# Nanobody design against ribonuclease VapC

Target, bacterial ribonuclease VapC: MSGLKYILDTNIIIGLLKANPTAIALAESVRLDLGECAISQITRMELLGCKGISEAEESSIHQFLACCVVLMIDETVECEAIRFRKHSSLKLPDAIIAATAQVHNLNLLSLDERLVSQYERAVKDNR

Starting nanobody, numbered sequentially along the chain: QVQLQESGGGLVQPGGSLRLSCAASGFTSSSSPMGWFRQAPGKEREFVAASISRINLANYADSVKGRFTISTDNAKNTVYLQMNSLNSGDTAVYYCAALNPRPGENVRTAGYAYWGQGTQVTVSS

Computed backbone of the complex, before any changes:
């Protein structure tokens, strides 16, 4: 058993790194332990691939990633992401996150309530 | 040069609390995750907890979840380990460590480059 409970998207990670009060409150509400958190390979790409990223910002991202489990886009995740793209309105990065969450049975933690709702609907509809 | 110095160890009764400190010098705390490991006599050193120096979030070993809290004071370059509800299984030498993570490394399994000399925690019953 992996012990993973959550998958984090880009916006919650940025919020936490910038000490956004809403992000902190959400993390506290679930007593967030980064050892129970997963991050998709696509999210790592989004974080580190940001234009104009400073050395300090990049260092903070690497520290955050080291405390979490980074989940790769393997063939199983790829197949599920394709299904999400065919059967929902999710854009490809979100479809990859949804597929990763479904394959690993994770709850999405995000500051964007609309994205969480889209994800929950897409997971249900992907049947 | 990176130097790590632990303090706060001691003898405590079961159910008691201790707070360990690790003072770091020779690097900025924002550039390295800091962690705690422990080693009981005759056992392998094991991961306890690690934190991100800029935010108050951490990765905890299963055996200490809910009882231990790691935190940082970036102004003092110090990492703390608050240990509550101690039991005899927590008796060990506790080591502070610093990691400069390479891509793909995890704080639980990475090779840590810098270690303190350790502080003894004894839970007597």
């Amino acid at each position: 058993m992996s012990g993973l409970k959550y998958i984090l998207d880009t916006n919650i990670i940025i919020g936490l790194l910038k000490a956004n009060p809403t992000a902190i409150a959400l993390a506290e509400s679930v007593r967030l332990d980064l050892g129970e958190c997963a991050i998709s390979q696509i999210t790592r790409m989004e974080l580190l691939g940001c234009k104009g990223i400073s050395e300090a910002e990049e260092s903070s991202i690497h520290q955050f990633l080291a405390c979490c489990v980074v989940l790769m886009i393997d063939e199983t995740v790829e197949c599920e992401a394709i299904r999400f793209r065919k059967h929902s309105s999710l854009k490809l990065p979100d479809a990859i996150i949804a597929a990763t969450a479904q394959v690993h049975n994770l709850n999405l933690l995000s500051l964007d309530e609309r994205l969480v709702s889209q994800y929950e609907r897409a997971v249900k509809d992907n049947r | 040069q990176v130097q790590l110095q632990e303090s706060g160890g001691g003898l405590v009764q079961p159910g008691g609390s201790l707070r360990l400190s690790c003072a770091a010098s020779g690097f900025t705390s924002s550039s390295s995750p800091m962690g705690w490991f422990r080693q009981a006599p005759g056992k392998e050193r094991e991961f306890v907890a690690a934190s991100i120096s800029r935010i108050n979030l951490a990765n905890y070993a299963d055996s200490v979840k809910g009882r231990f809290t790691i935190s940082t004071d970036n102004a003092k370059n110090t990492v703390y380990l608050q240990m509550n509800s101690l039991n005899s299984g927590d008796t060990a030498v506790y080591y502070c460590a610093a990691l400069n993570p390479r891509p793909g490394e995890n704080v639980r399994t990475a090779g840590y480059a810098y270690w303190g000399q350790g502080t003894q925690v004894t839970v007597s019953s």

All structures and binding effects described here were computed, not measured.

## S32P + N59I

In the starting nanobody, the first baseline, Ser32 in CDR1 grazed target Gln63. Asn59 in CDR2 rested against target Gly35 and hydrogen-bonded to the Cys67 backbone. Replacing both was predicted to weaken binding greatly, and no reliable complex emerged. Isoleucine cannot make that side-chain bond and proline restricts the backbone, so either change could have been responsible.

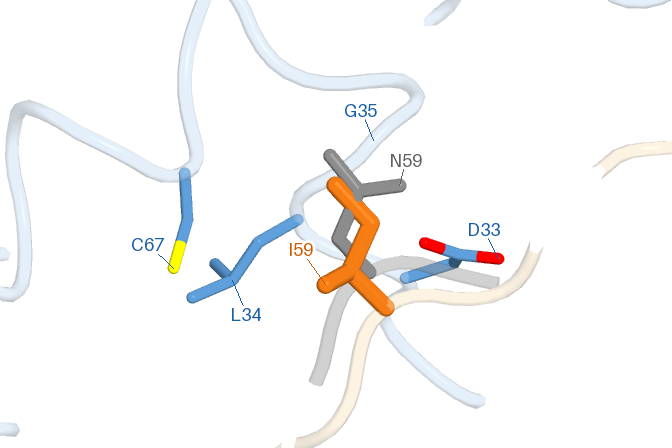
N59I near target Asp33, Leu34, Gly35 and Cys67, with the old side chain gray, the new one orange and target residues blue. The close-ups each come from a single predicted structure, whose polar contacts are dashed; the discussion ignores those that don't recur across predictions.

## R54E + E105L

Arg54 in CDR2 hydrogen-bonded to target Ser60, while Glu105 in CDR3 brushed target Ala66. This candidate was expected to be a weaker binder. Glu54 kept the bond, and Leu105 only skimmed target Leu65 and Ala66. Binder Leu57 and Pro101 gained packing, but Asn106 lost its bond to the target's Ala66 backbone, which may have outweighed those gains.

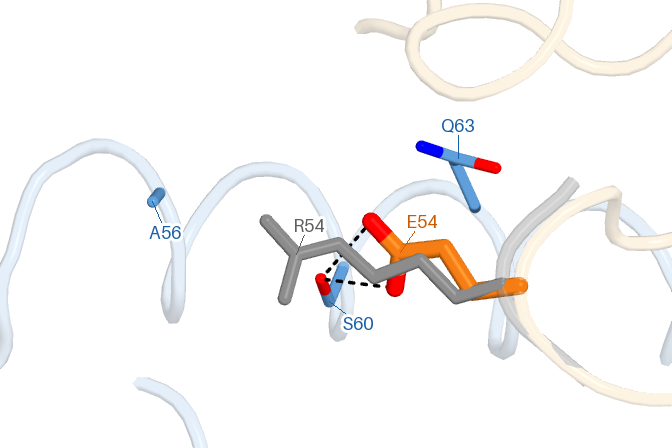
R54E with target Ala56, Ser60 and Gln63.

## N106D

The CDR3 residue Asn106 hydrogen-bonded to the backbone of target Ala66 and Cys68. With aspartate there, predicted binding was sharply reduced, and the nanobody could not be placed with confidence. Aspartate has nearly the same shape but is charged and lacks the amide NH2, suggesting that the site needed a hydrogen-bond donor.

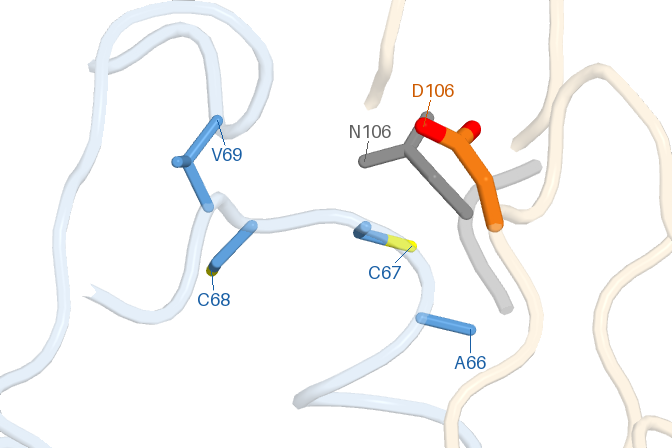
N106D beside target Ala66, Cys67, Cys68 and Val69.

## R54T

Binder Arg54 reached target Ser60 through a hydrogen bond. Threonine in its place was predicted to boost binding, and this candidate became the baseline. Thr54 made no lasting target contact, so the contacts did not explain the gain. The bond was apparently dispensable, and a short, neutral side chain may have been easier to accommodate.

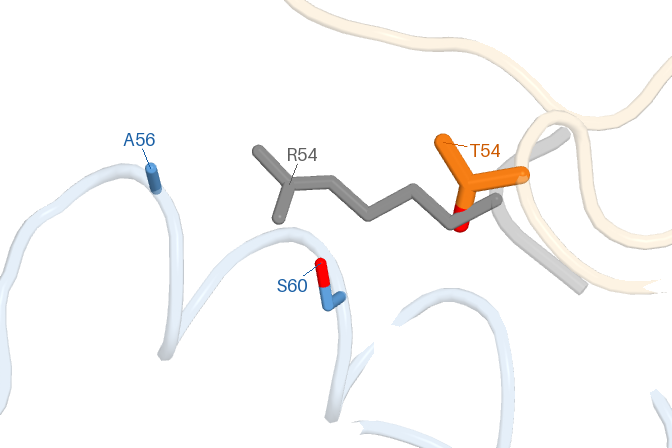
R54T near target Ala56 and Ser60.

## P101F + N106L

In the baseline's CDR3, Pro101 lay against target Gln63 and Asn106 bonded to the target backbone. The two changes were predicted to diminish binding severely, leaving no dependable pose. Leucine removed the polar amide, while phenylalanine added bulk and gave up proline's rigidity. This candidate could not separate those effects.

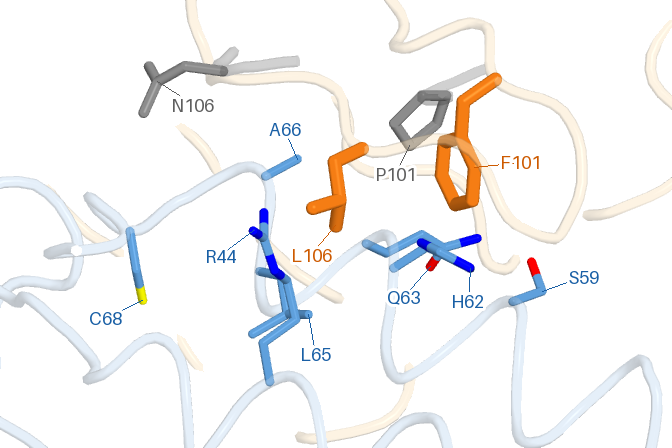
P101F and N106L with target residues including His62, Gln63, Ala66 and Cys68.

## I55W + A58Y

Within CDR2, Ile55 nestled against target Leu17 and Phe64, and Ala58 paired backbone to backbone with target Leu34. The candidate was expected to be a much weaker binder. Its placement was uncertain, perhaps because one or both aromatic side chains crowded a closely fitting surface.

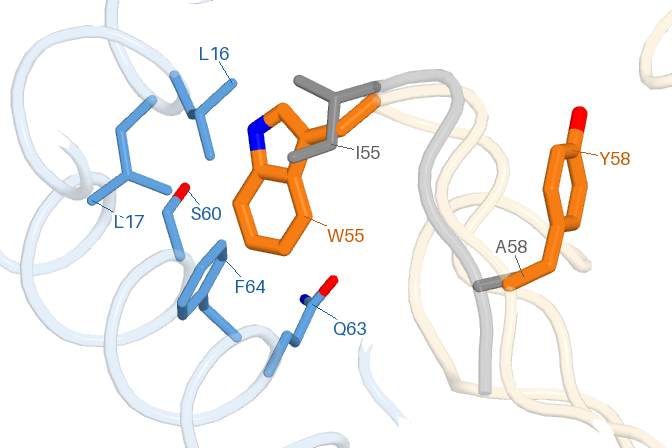
I55W and A58Y with target Leu16, Leu17, Ser60, Gln63 and Phe64.

## S53G + L57R

CDR2's Ser53 lightly touched target Gln63, and Leu57 packed against target Leu16 and Leu34. Predicted binding was greatly reduced, although Arg57 still met Leu34 and bonded to the target's Leu32 backbone. The Leu16 contact was gone, and Gly53 had no steady partner. A charge probably suited this hydrophobic patch poorly, though glycine may also have loosened the loop.

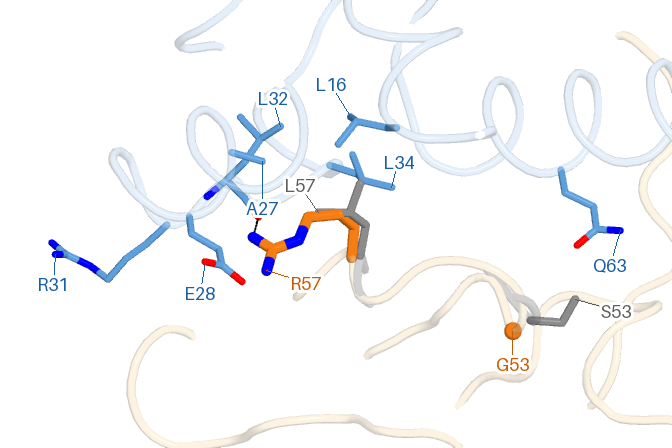
L57R and S53G with target residues including Leu16, Leu32, Leu34 and Gln63.

## N106L

Binder Asn106, bonded to the backbone of target Ala66 and Cys68, was now changed alone. Leucine was predicted to weaken binding drastically, with no trustworthy pose, so it could account for the P101F + N106L result by itself. Like aspartate, it offered roughly the right size without a side-chain donor.

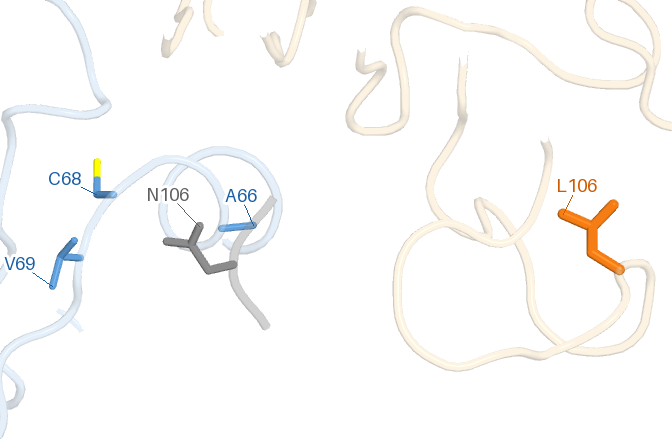
N106L laid onto the earlier design's pose, beside target Ala66, Cys68 and Val69.

## S32I

Binder Ser32 made only glancing contact with target Gln63. Isoleucine left predicted binding essentially unchanged, and the baseline was retained. Ile32 found no consistent partner, so its extra hydrophobic surface apparently went unused.

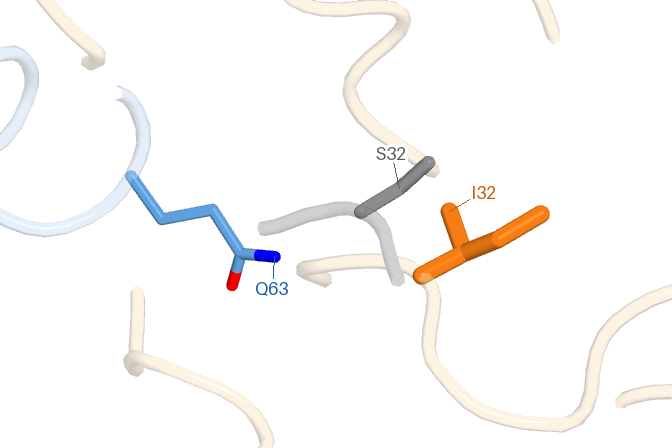
S32I near target Gln63.

## L57K

Binder Leu57 sat against target Leu16 and Leu34. The lysine candidate was expected to be a far weaker binder. Lys57 kept only Leu34, and framework Tyr60 lost its packing against target Asp33. As with arginine, a long, charged side chain seemed a poor substitute among the target's leucines.

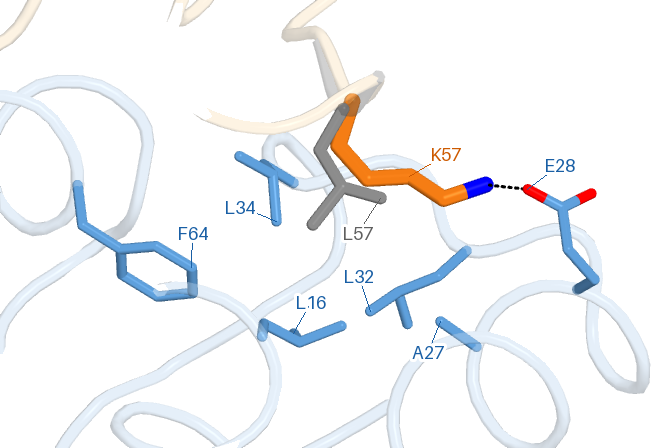
L57K with target residues including Leu16, Leu32, Leu34 and Phe64.

## E105M

Binder Glu105 lay at the interface's edge, just reaching target Ala66. Methionine was predicted to diminish binding. Like leucine earlier, it merely brushed target Leu65 and Ala66. These contacts offered no clear explanation, although a largely exposed position may prefer a polar residue.

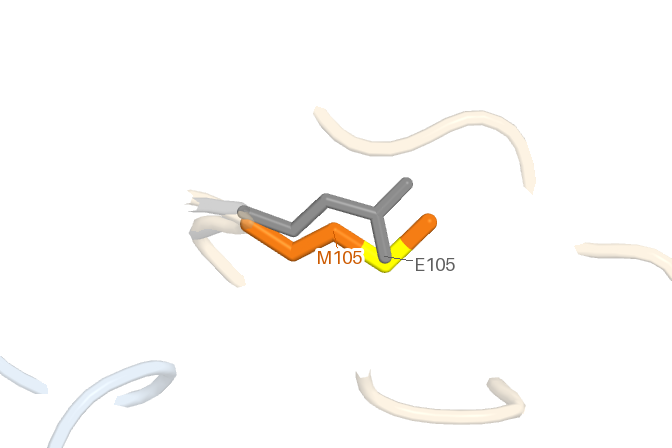
Close-up of the binder's E105M change.

## S32Y + P103W

Binder Ser32 skimmed target Gln63, and Pro103 in CDR3 leaned on target His62. Together the changes were predicted to strengthen binding, and both entered the baseline. Trp103 packed against target Arg44 and Leu48, where a broad aromatic ring could suit both side chains. Tyr32 remained peripheral, but binder Ser30 gained a backbone hydrogen bond to target Gln63. Neither change was tested alone, so the credit could not be divided.

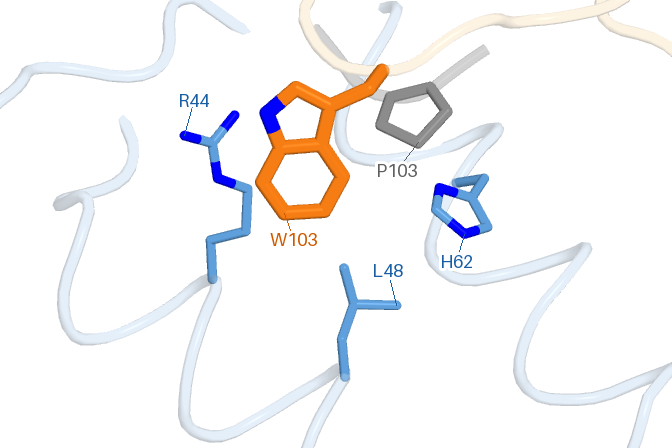
P103W with target Arg44, Leu48 and His62.

## L57A

In this baseline, binder Leu57 contacted target Leu16, Leu32 and Leu34. Shortening it to alanine was predicted to weaken binding substantially. Only its Leu34 contact survived, and binder Ser30 and Ser53 lost hydrogen bonds to target Gln63, although Asn106 regained one to target Ala66. Alanine, arginine and lysine all lost Leu16, suggesting that this site needed both hydrophobicity and reach.

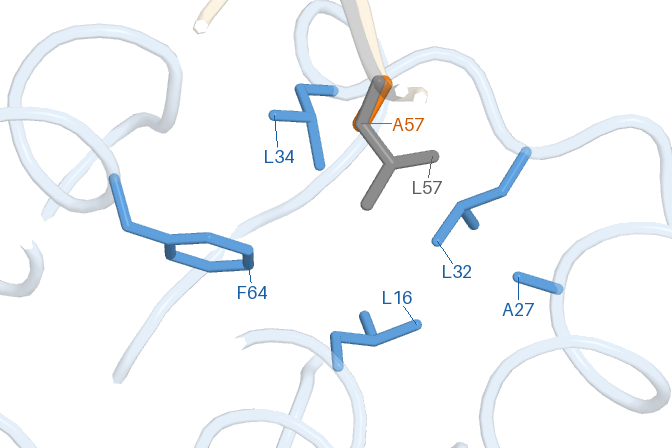
L57A with target Leu16, Ala27, Leu32, Leu34 and Phe64.

## N106M + V107N

Binder Asn106 bonded to the target's Cys68 backbone. Its neighbor Val107 paired with the backbone of target Ala66 and packed against Ala66 and Cys67. Predicted binding was heavily reduced, and no convincing complex formed. Methionine lacked the donor, like the other replacements at 106, while Asn107 may have disrupted nonpolar packing.

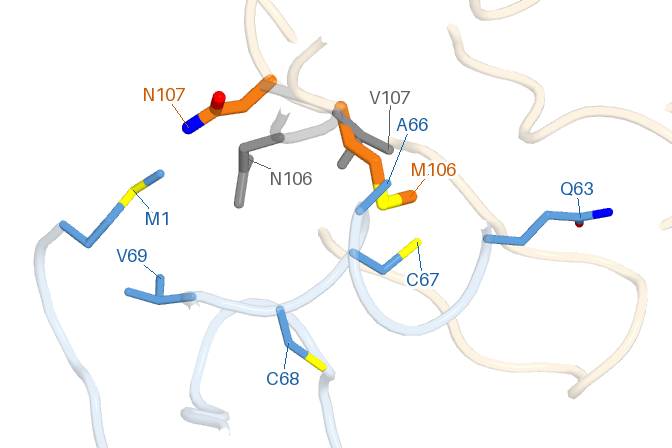
N106M and V107N laid onto the earlier design's pose, near target Gln63, Ala66, Cys67 and Cys68.

## P33V + A110S

Pro33 in CDR1 rested on target Gln63, whereas Ala110 in CDR3 had no regular target contact. Predicted binding was improved, and both changes were carried forward. Val33 kept the Gln63 contact and Ser110 stayed clear of the target, but binder Pro101 now packed against target His62, Gln63 and Ala66. Either change might have helped CDR3 settle against that helix.

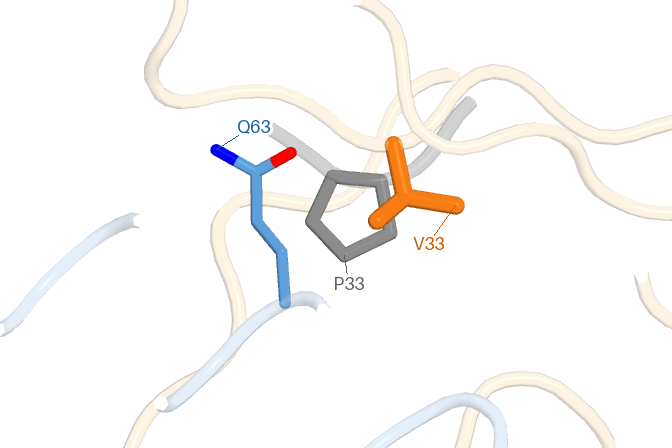
P33V beside target Gln63.

## P101E + V107M

Binder Pro101 covered target His62, Gln63 and Ala66, while Val107 lay against target Ala66 and Cys67 and bonded to the Ala66 backbone. This candidate was expected to be a much weaker binder and had no credible pose. Glutamate's charge and flexibility, methionine's length, or both may have disturbed the fit.

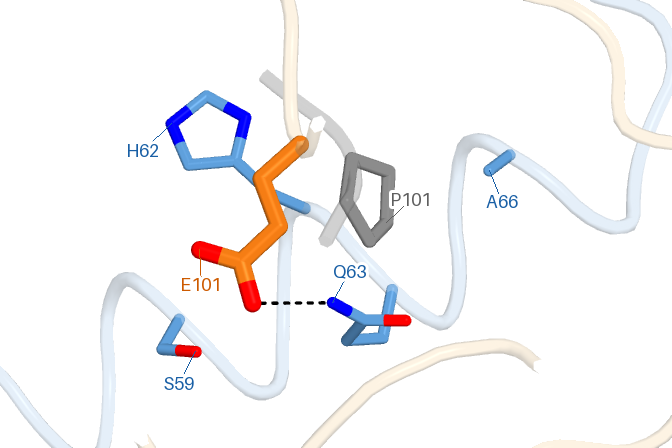
P101E with target Ser59, His62, Gln63 and Ala66.

## Overall best design

The best design carried S32Y + P33V + R54T + P103W + A110S. It was expected to be a far stronger binder than the starting nanobody, and its interface was modelled with confidence.

Final sequence: QVQLQESGGGLVQPGGSLRLSCAASGFTSSSYVMGWFRQAPGKEREFVAASISTINLANYADSVKGRFTISTDNAKNTVYLQMNSLNSGDTAVYYCAALNPRWGENVRTSGYAYWGQGTQVTVSS

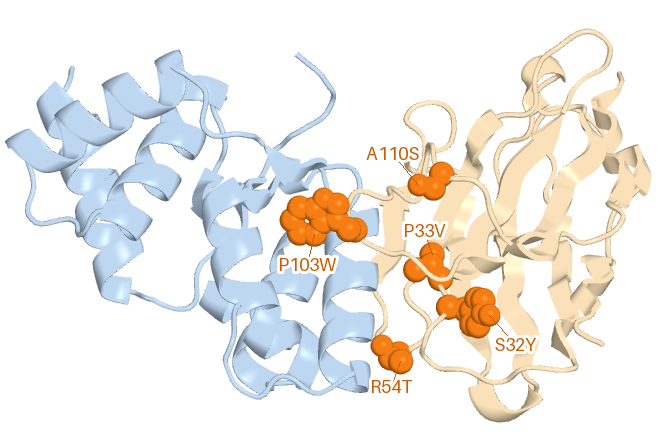
The final complex, with the target pale blue, the binder pale orange and side chains differing from the start as orange spheres.

## What the predictions favored

The predictions favored aliphatic CDR2 residues on the target's hydrophobic patch: Ile52 against Leu34, Phe64 and Cys67, Ile55 against Leu17 and Phe64, and especially Leu57 against Leu16, Leu32 and Leu34. In CDR3 they favored Asn106, whose neutral amide bonded to the target backbone, with compact Pro101 and Val107 against the helix around target Ala66. Binder Trp103 extended the interface to target Arg44 and Leu48, and short, neutral Thr54 was preferred to arginine.

Every improved design also kept binder Ala58, Asn59, Tyr60 and Lys65. In the final model these engaged the target loop from Asp33 to Glu36, with Lys65 forming salt bridges to both acidic residues.

The predictions argued against charged or very small side chains at binder position 57, losing the amide at 106, and hydrophobic replacements for Glu105. Aromatic bulk at 55 and 58 and replacements at 59, 101 and 107 also fared poorly, though these were tested only in pairs.